# Minibinder mutations against nucleoside-diphosphate-sugar epimerase

The target was a nucleoside-diphosphate-sugar epimerase.

Target sequence: MQILITGGGGFIGAWLARRLAGDGHRLRVFESVERSAQFNGIVGAAAASVEWRIGDIADGQAVRAAAEGCDGIVHLAGVLTPACKADPVRGAMINLVGTLNVFNAAQALGIRRIVYTSSAGVYGPDDETTPRPITHYGAFKLACEGSARAYWEDHGIASIGFRPYIVYGYGRETGLTAGPSLACRAAARGETYIIPYIGTAGLVFVDDVVAAYYAALRREPHGAHVFNLPGEVVSNDDVVAAVRDVVPDAKIGIDGPVLPFAEDVGEGDLRRALPGLPLTSLRDGIRRTIELYRAAP

Starting binder: EEDFLAAFEEAAGDLNAAVLVMLRILQRYFPGSPEYRQFMQFIMEYFADQDMSPEEQELFVREAREMLEEFERIRRERR

All structures and effects on binding below are computed predictions, plausible perhaps, but never measured.

## 1. L15F and M52Y

Binder Leu15 lay against target Gly175, while Met52 touched target Pro82 and Gly175 and made a backbone hydrogen bond to Thr174. The mutant ranked far lower than the starting design. It could not be placed reliably on the target, perhaps because aromatic rings were too bulky beside Gly175.

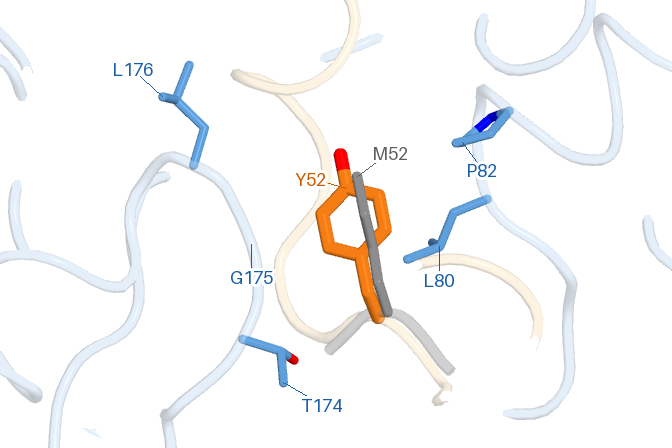
M52Y near target Pro82, Thr174 and Gly175, with the old side chain gray, the new one orange and target residues blue. Dashes in these pictures mark polar contacts in a single prediction; the description keeps to bonds found in a majority of the models.

## 2. N16S, M40Q and M44F

In the starting binder, Asn16 touched target Leu182, while Met40 and Met44 lay along target Pro257 and Leu259 to Phe261. The predicted loss was large. The binder shifted, bringing Ser16 to target Leu176, Gln40 to Pro260, and Phe44 to Ala120 and Gly121. The rigid ring may have forced the move, though no mutation was tested alone.

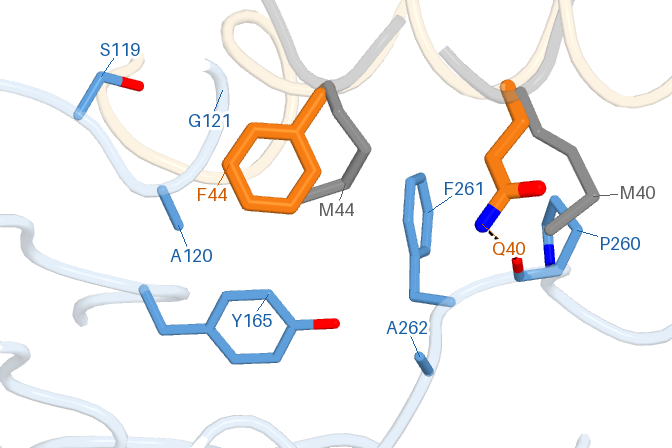
M44F and M40Q near target Ala120, Gly121 and Pro260, with the old binder laid onto the new pose.

## 3. E56Q and Q57H

Binder Glu56 hydrogen-bonded to the backbone of target Leu80 and touched Pro82 and Ala83; binder Gln57 rested on target Thr174. This pair ranked far lower and gave no dependable pose. Losing a carboxylate, a good partner for backbone NH groups, was one possible cause.

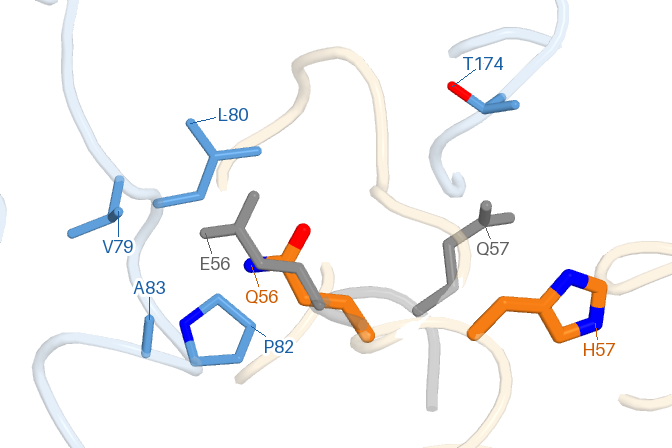
E56Q and Q57H beside target Leu80, Pro82, Ala83 and Thr174.

## 4. R24L and D49E

Binder Arg24 formed a salt bridge with target Asp255. Asp49, in the binder's loop, nestled against target Leu80 and Thr81 and hydrogen-bonded to Thr81 and Arg172. A large predicted loss followed, with the binder's position uncertain. Leucine cannot form a salt bridge, and the longer glutamate may have overshot Thr81.

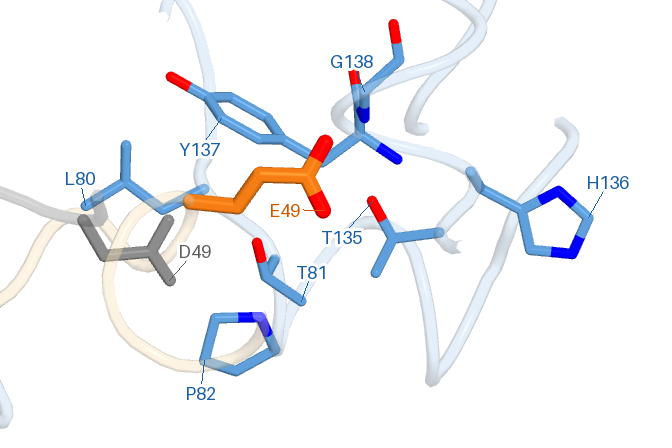
D49E near target Leu80 and Thr81, with the mutant laid onto the earlier design's pose.

## 5. L20M, Y46W and D49W

Binder Leu20 touched target Ile194 and Pro196, Tyr46 covered target Thr81 and Pro82, and Asp49 bonded to that same threonine. The mutant ranked far lower. In a shifted pose, Met20 met target Pro196 and Pro257, Trp46 had no lasting contact, and Trp49 reached target Ile12, Thr117, Pro164 and Val167. The added packing apparently could not replace the original polar fit.

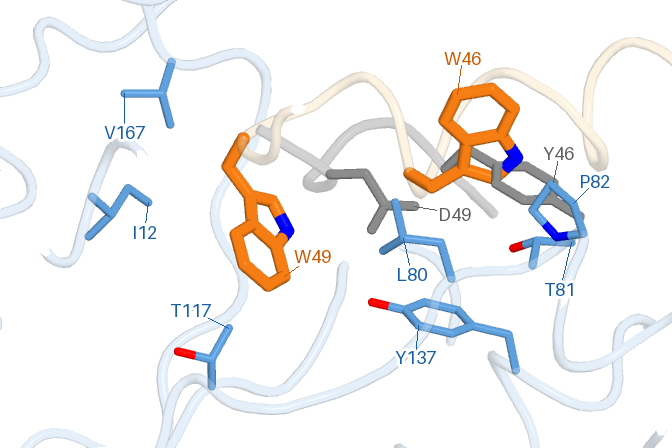
D49W and Y46W near target Ile12, Thr81 and Val167, with the old binder laid onto the new pose.

## 6. L23A, D49E and Q50K

Binder Leu23 touched target Pro196 and Pro257. Asp49 held target Thr81, and its neighbor Gln50 hydrogen-bonded to target Arg172 and the backbone of Tyr165 and Val167. The result was a large predicted loss, and no trustworthy pose emerged. Altering adjacent hydrogen-bonding residues probably disturbed the loop, and lysine may have been repelled by Arg172.

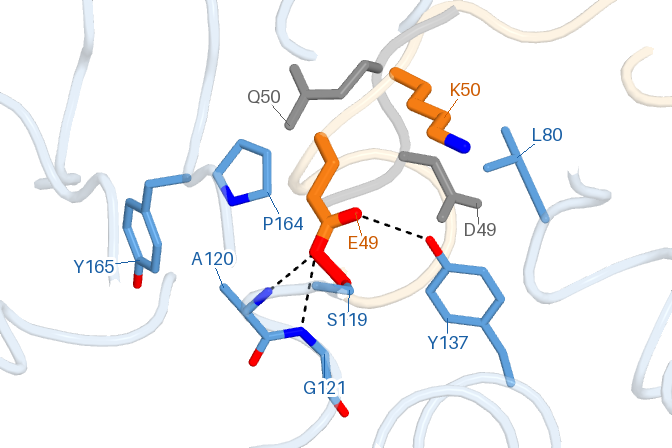
D49E and Q50K near target Leu80, Tyr137 and Tyr165.

## 7. R24H, F47Y and F60M

Binder Arg24 paired with target Asp255, Phe47 touched target Ala120 and Phe261, and Phe60 grazed target Pro82. This mutant ranked lower. His24 hydrogen-bonded to Asp255, Tyr47 touched target Tyr165 and Phe261 and kept a backbone bond to Thr177, and Met60 stayed peripheral. Giving up the charge pair or burying a hydroxyl could have been the cost.

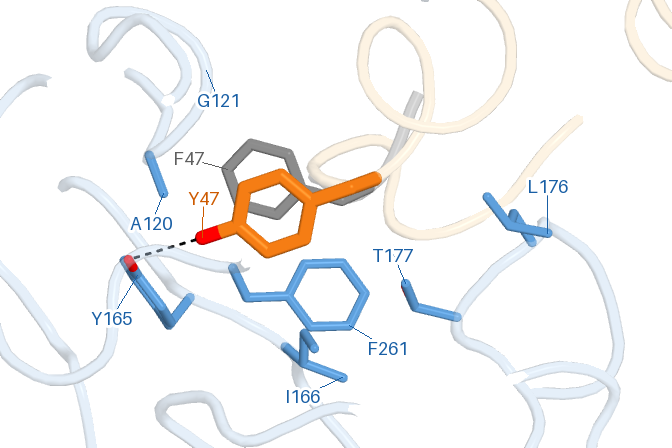
F47Y among target Tyr165, Thr177 and Phe261.

## 8. F42I and Q57K

Binder Phe42 only brushed target Lys85, and Gln57 touched target Thr174. The predicted loss was large, and the binder could not be placed with confidence. Such modest contacts did not explain the size of the drop.

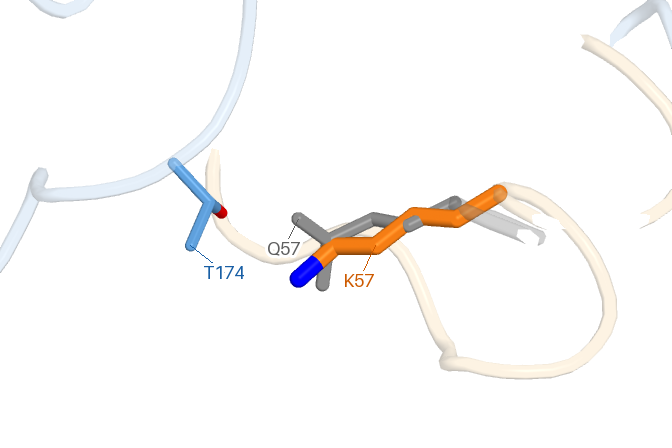
Q57K beside target Thr174.

## 9. N16S, L23S and A48F

Binder Asn16 touched target Leu182, Leu23 lay on target Pro196 and Pro257, and Ala48 met target Ala120. The mutant ranked higher than the start and became the best design so far, so all three mutations were carried forward.

Ser16 hydrogen-bonded to target Tyr193 and touched Pro196, Ser23 sat against target Gly256, and Phe48 spread over target Ala120, Gly121 and Tyr165. Binder Phe47 also reached target Tyr197 and Ala201, although Met44 left target Pro260 and Phe261. The new ring plausibly filled space that alanine left empty, but the serines may have shared the credit.

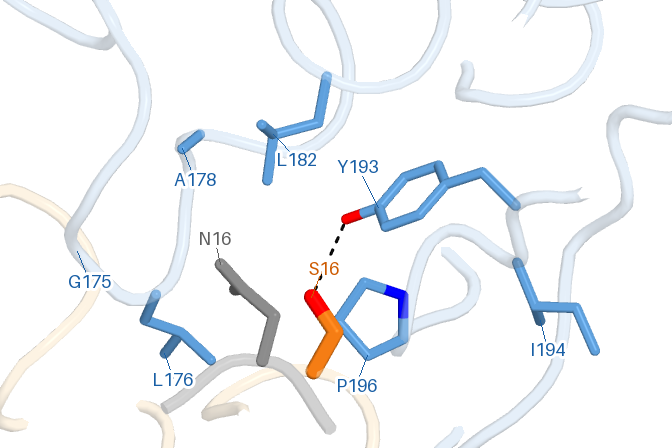
N16S near target Leu182, Tyr193 and Pro196.

## 10. S23N and E56R

Binder Ser23 touched target Gly256, and Glu56 bonded to the backbone of target Leu80. Against the new best design so far, the mutant ranked far lower. Asn23 added contact with target Pro257, but Arg56 lost the hydrogen bond and merely skimmed target Gly78 to Leu80. The charge reversal seemed the likelier cause.

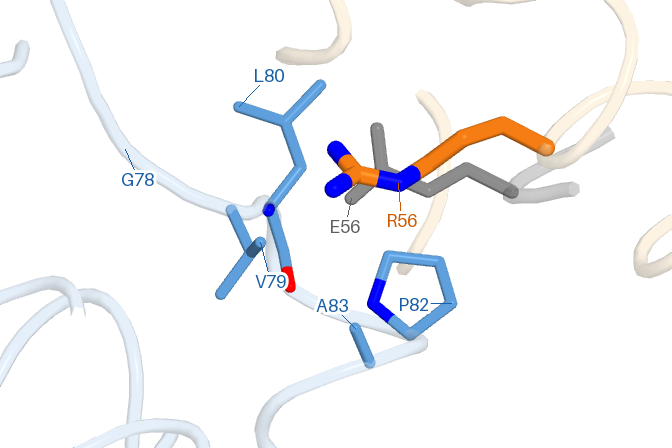
E56R beside target Gly78, Val79 and Leu80.

## 11. M40G and E45Q

Binder Met40 rested on target Pro257 and Leu259, while Glu45 formed a salt bridge with target Lys85 and touched Thr135. The ranking was essentially unchanged, and neither mutation was kept. Gly40 hardly reached Leu259, while Gln45 hydrogen-bonded to Lys85. Neither old side chain appeared essential, though new contacts from binder Tyr46 and Phe60 to target Leu176 may have compensated.

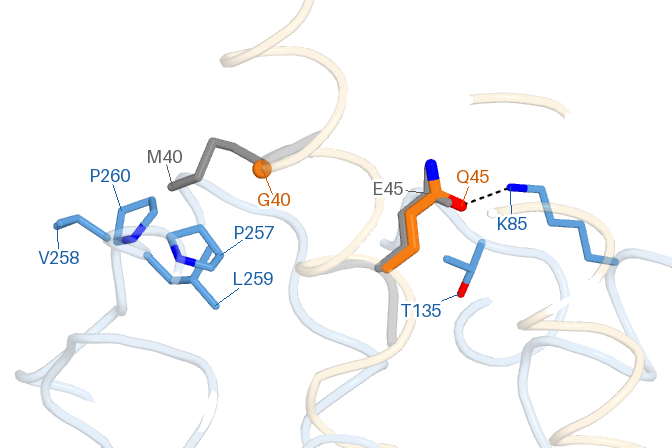
E45Q and M40G near target Lys85, Thr135 and Leu259.

## 12. Q50F and D51N

Binder Gln50 hydrogen-bonded to target Arg172 and the Tyr165 backbone; Asp51 by then made only glancing contacts, including with target Phe11 and Thr174. The pair brought a predicted loss. Phe50 lay against target Ile12, Pro164 and Val167, and Asn51 bonded to target Arg172 and the surrounding backbone. These additions apparently did not make up for the glutamine's hydrogen bonds.

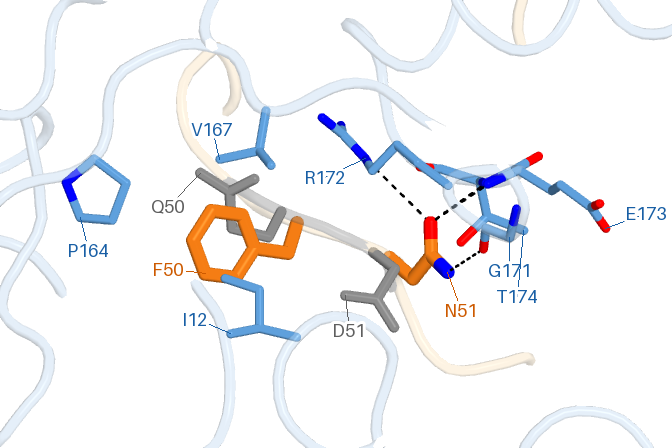
Q50F and D51N near target Ile12, Val167 and Arg172.

## 13. D49L and E56Y

The binder's acidic Asp49 and Glu56 hydrogen-bonded to target Thr81 and Leu80, respectively. With both replaced, the design ranked far lower. Tyr56 preserved the glutamate's contacts, whereas Leu49 touched target Leu80 and Pro82 without bonding to Thr81. That pointed to position 49, although the lost charge at 56 could also have mattered.

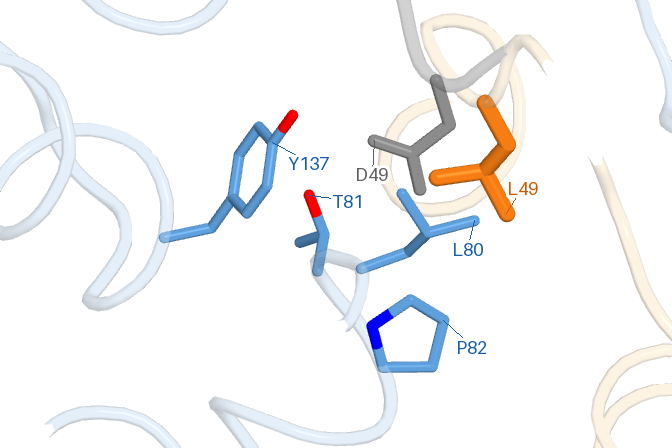
D49L beside target Leu80, Thr81 and Pro82.

## 14. I43S, F48Y and E63K

Binder Ile43 touched target Leu176 and Leu259, Phe48 covered target Ala120, Gly121 and Tyr165, and Glu63 formed a salt bridge with target Lys85. A large predicted loss resulted. Ser43 scarcely reached Leu176, Tyr48 lost Tyr165, and Lys63 made no consistent contact. Reduced hydrophobic packing and repulsion from Lys85 were both plausible contributors.

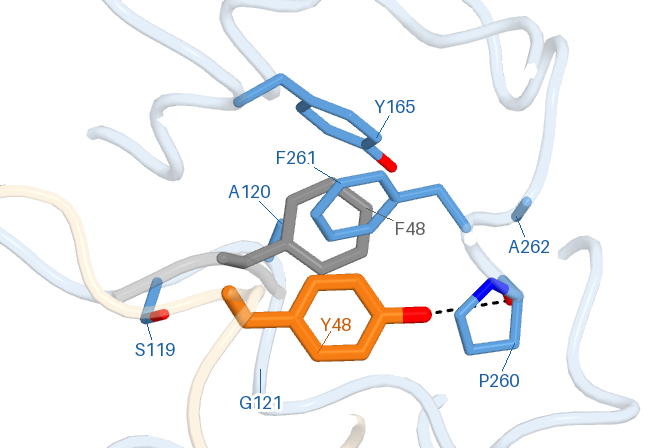
F48Y near target Ala120, Gly121 and Tyr165.

## 15. M40Q and I43L

Binder Met40 lay on target Pro257 and Leu259, and Ile43 on target Leu176 and Leu259. This mutant gave a predicted gain, and both mutations were carried forward in the best design so far.

Gln40 still touched Leu259 and added a hydrogen bond to the backbone of target Val258, while Leu43 extended its contacts to Pro257. Binder Met44 regained target Pro260 and Phe261. Together the mutations probably seated the helix better along this loop. With N16S and M40Q both now accepted, M44F became the main suspect in mutant 2, albeit in a different background.

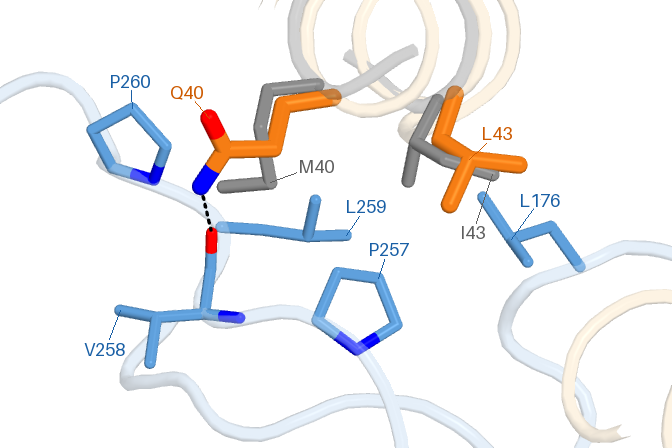
I43L and M40Q near target Leu176, Pro257, Val258 and Leu259.

## 16. L15I and F47A

Binder Leu15 touched target Gly175 and Leu176, and Phe47 sat among target Ile166, Thr177, Tyr197, Ala201, Leu259 and Phe261. The mutant ranked about level with the best design so far and was not adopted. Ile15 made only faint contact, and Ala47 retained just Phe261 and the backbone bond to Thr177. The contacts did not explain why so much packing was dispensable.

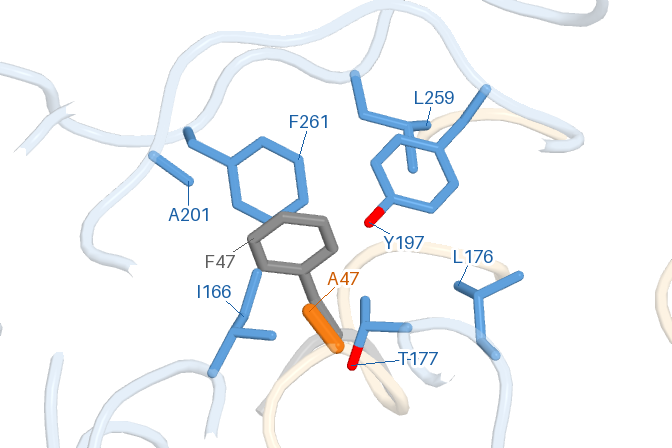
F47A among target Ile166, Thr177, Tyr197 and Phe261.

## 17. F30L, E45G and A64L

Binder Phe30 and Ala64 had no persistent target contact, while Glu45 paired with target Lys85. There was no appreciable predicted change, and the mutations were set aside. Leu30 and Leu64 remained off the interface, and Gly45 only grazed target Thr81 and Thr135. As in mutant 11, this salt bridge seemed expendable.

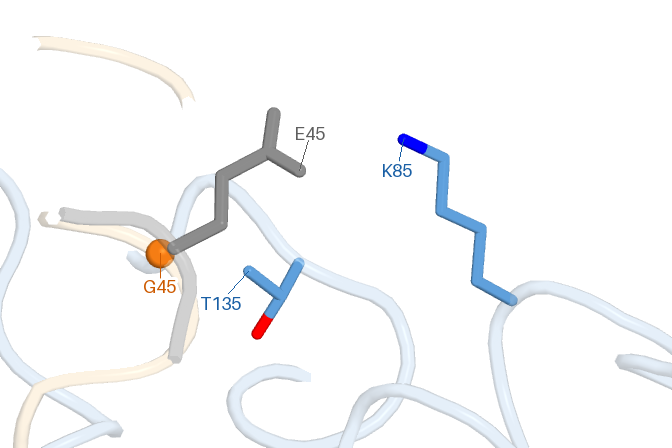
E45G near target Lys85 and Thr135.

## The final design and what the predictions favored

Mutant 15 was the best overall, ranking higher than the start with N16S, L23S, M40Q, I43L and A48F.

Final binder: EEDFLAAFEEAAGDLSAAVLVMSRILQRYFPGSPEYRQFQQFLMEYFFDQDMSPEEQELFVREAREMLEEFERIRRERR

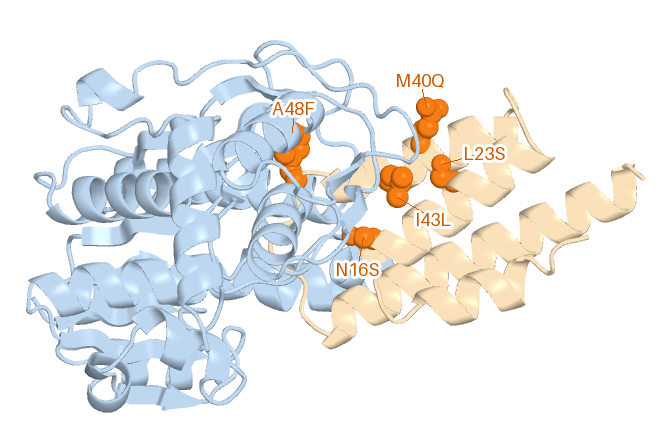
The final complex, with the target pale blue, the binder pale orange and side chains that differ from the start as orange spheres.

The predictions favored a precise polar fit in and near the binder's loop: a short acid at 49 for target Thr81, glutamine at 50 for target Tyr165 and Arg172, and glutamate at 56 for the target's Leu80 backbone. Every mutant that changed one of these ranked lower, usually far lower, although mutations always came in groups.

Around those anchors, the favored binder had phenylalanine at 48 over target Ala120, Gly121 and Tyr165, leucine at 43 between target Leu176 and Leu259, and flexible methionines at 44 and 52. Serine at 16 and glutamine at 40 supplied hydrogen bonds to target Tyr193 and Val258. Binder positions 40, 45 and 47 also tolerated much smaller residues, so a visible contact did not always matter.

The predictions argued against rings at binder positions 15, 44 and 52, tryptophan at 46, a small polar residue at 43, tyrosine at 47 or 48, a longer or nonpolar side chain at 49, and positive charge at 50, 56, 57 or 63.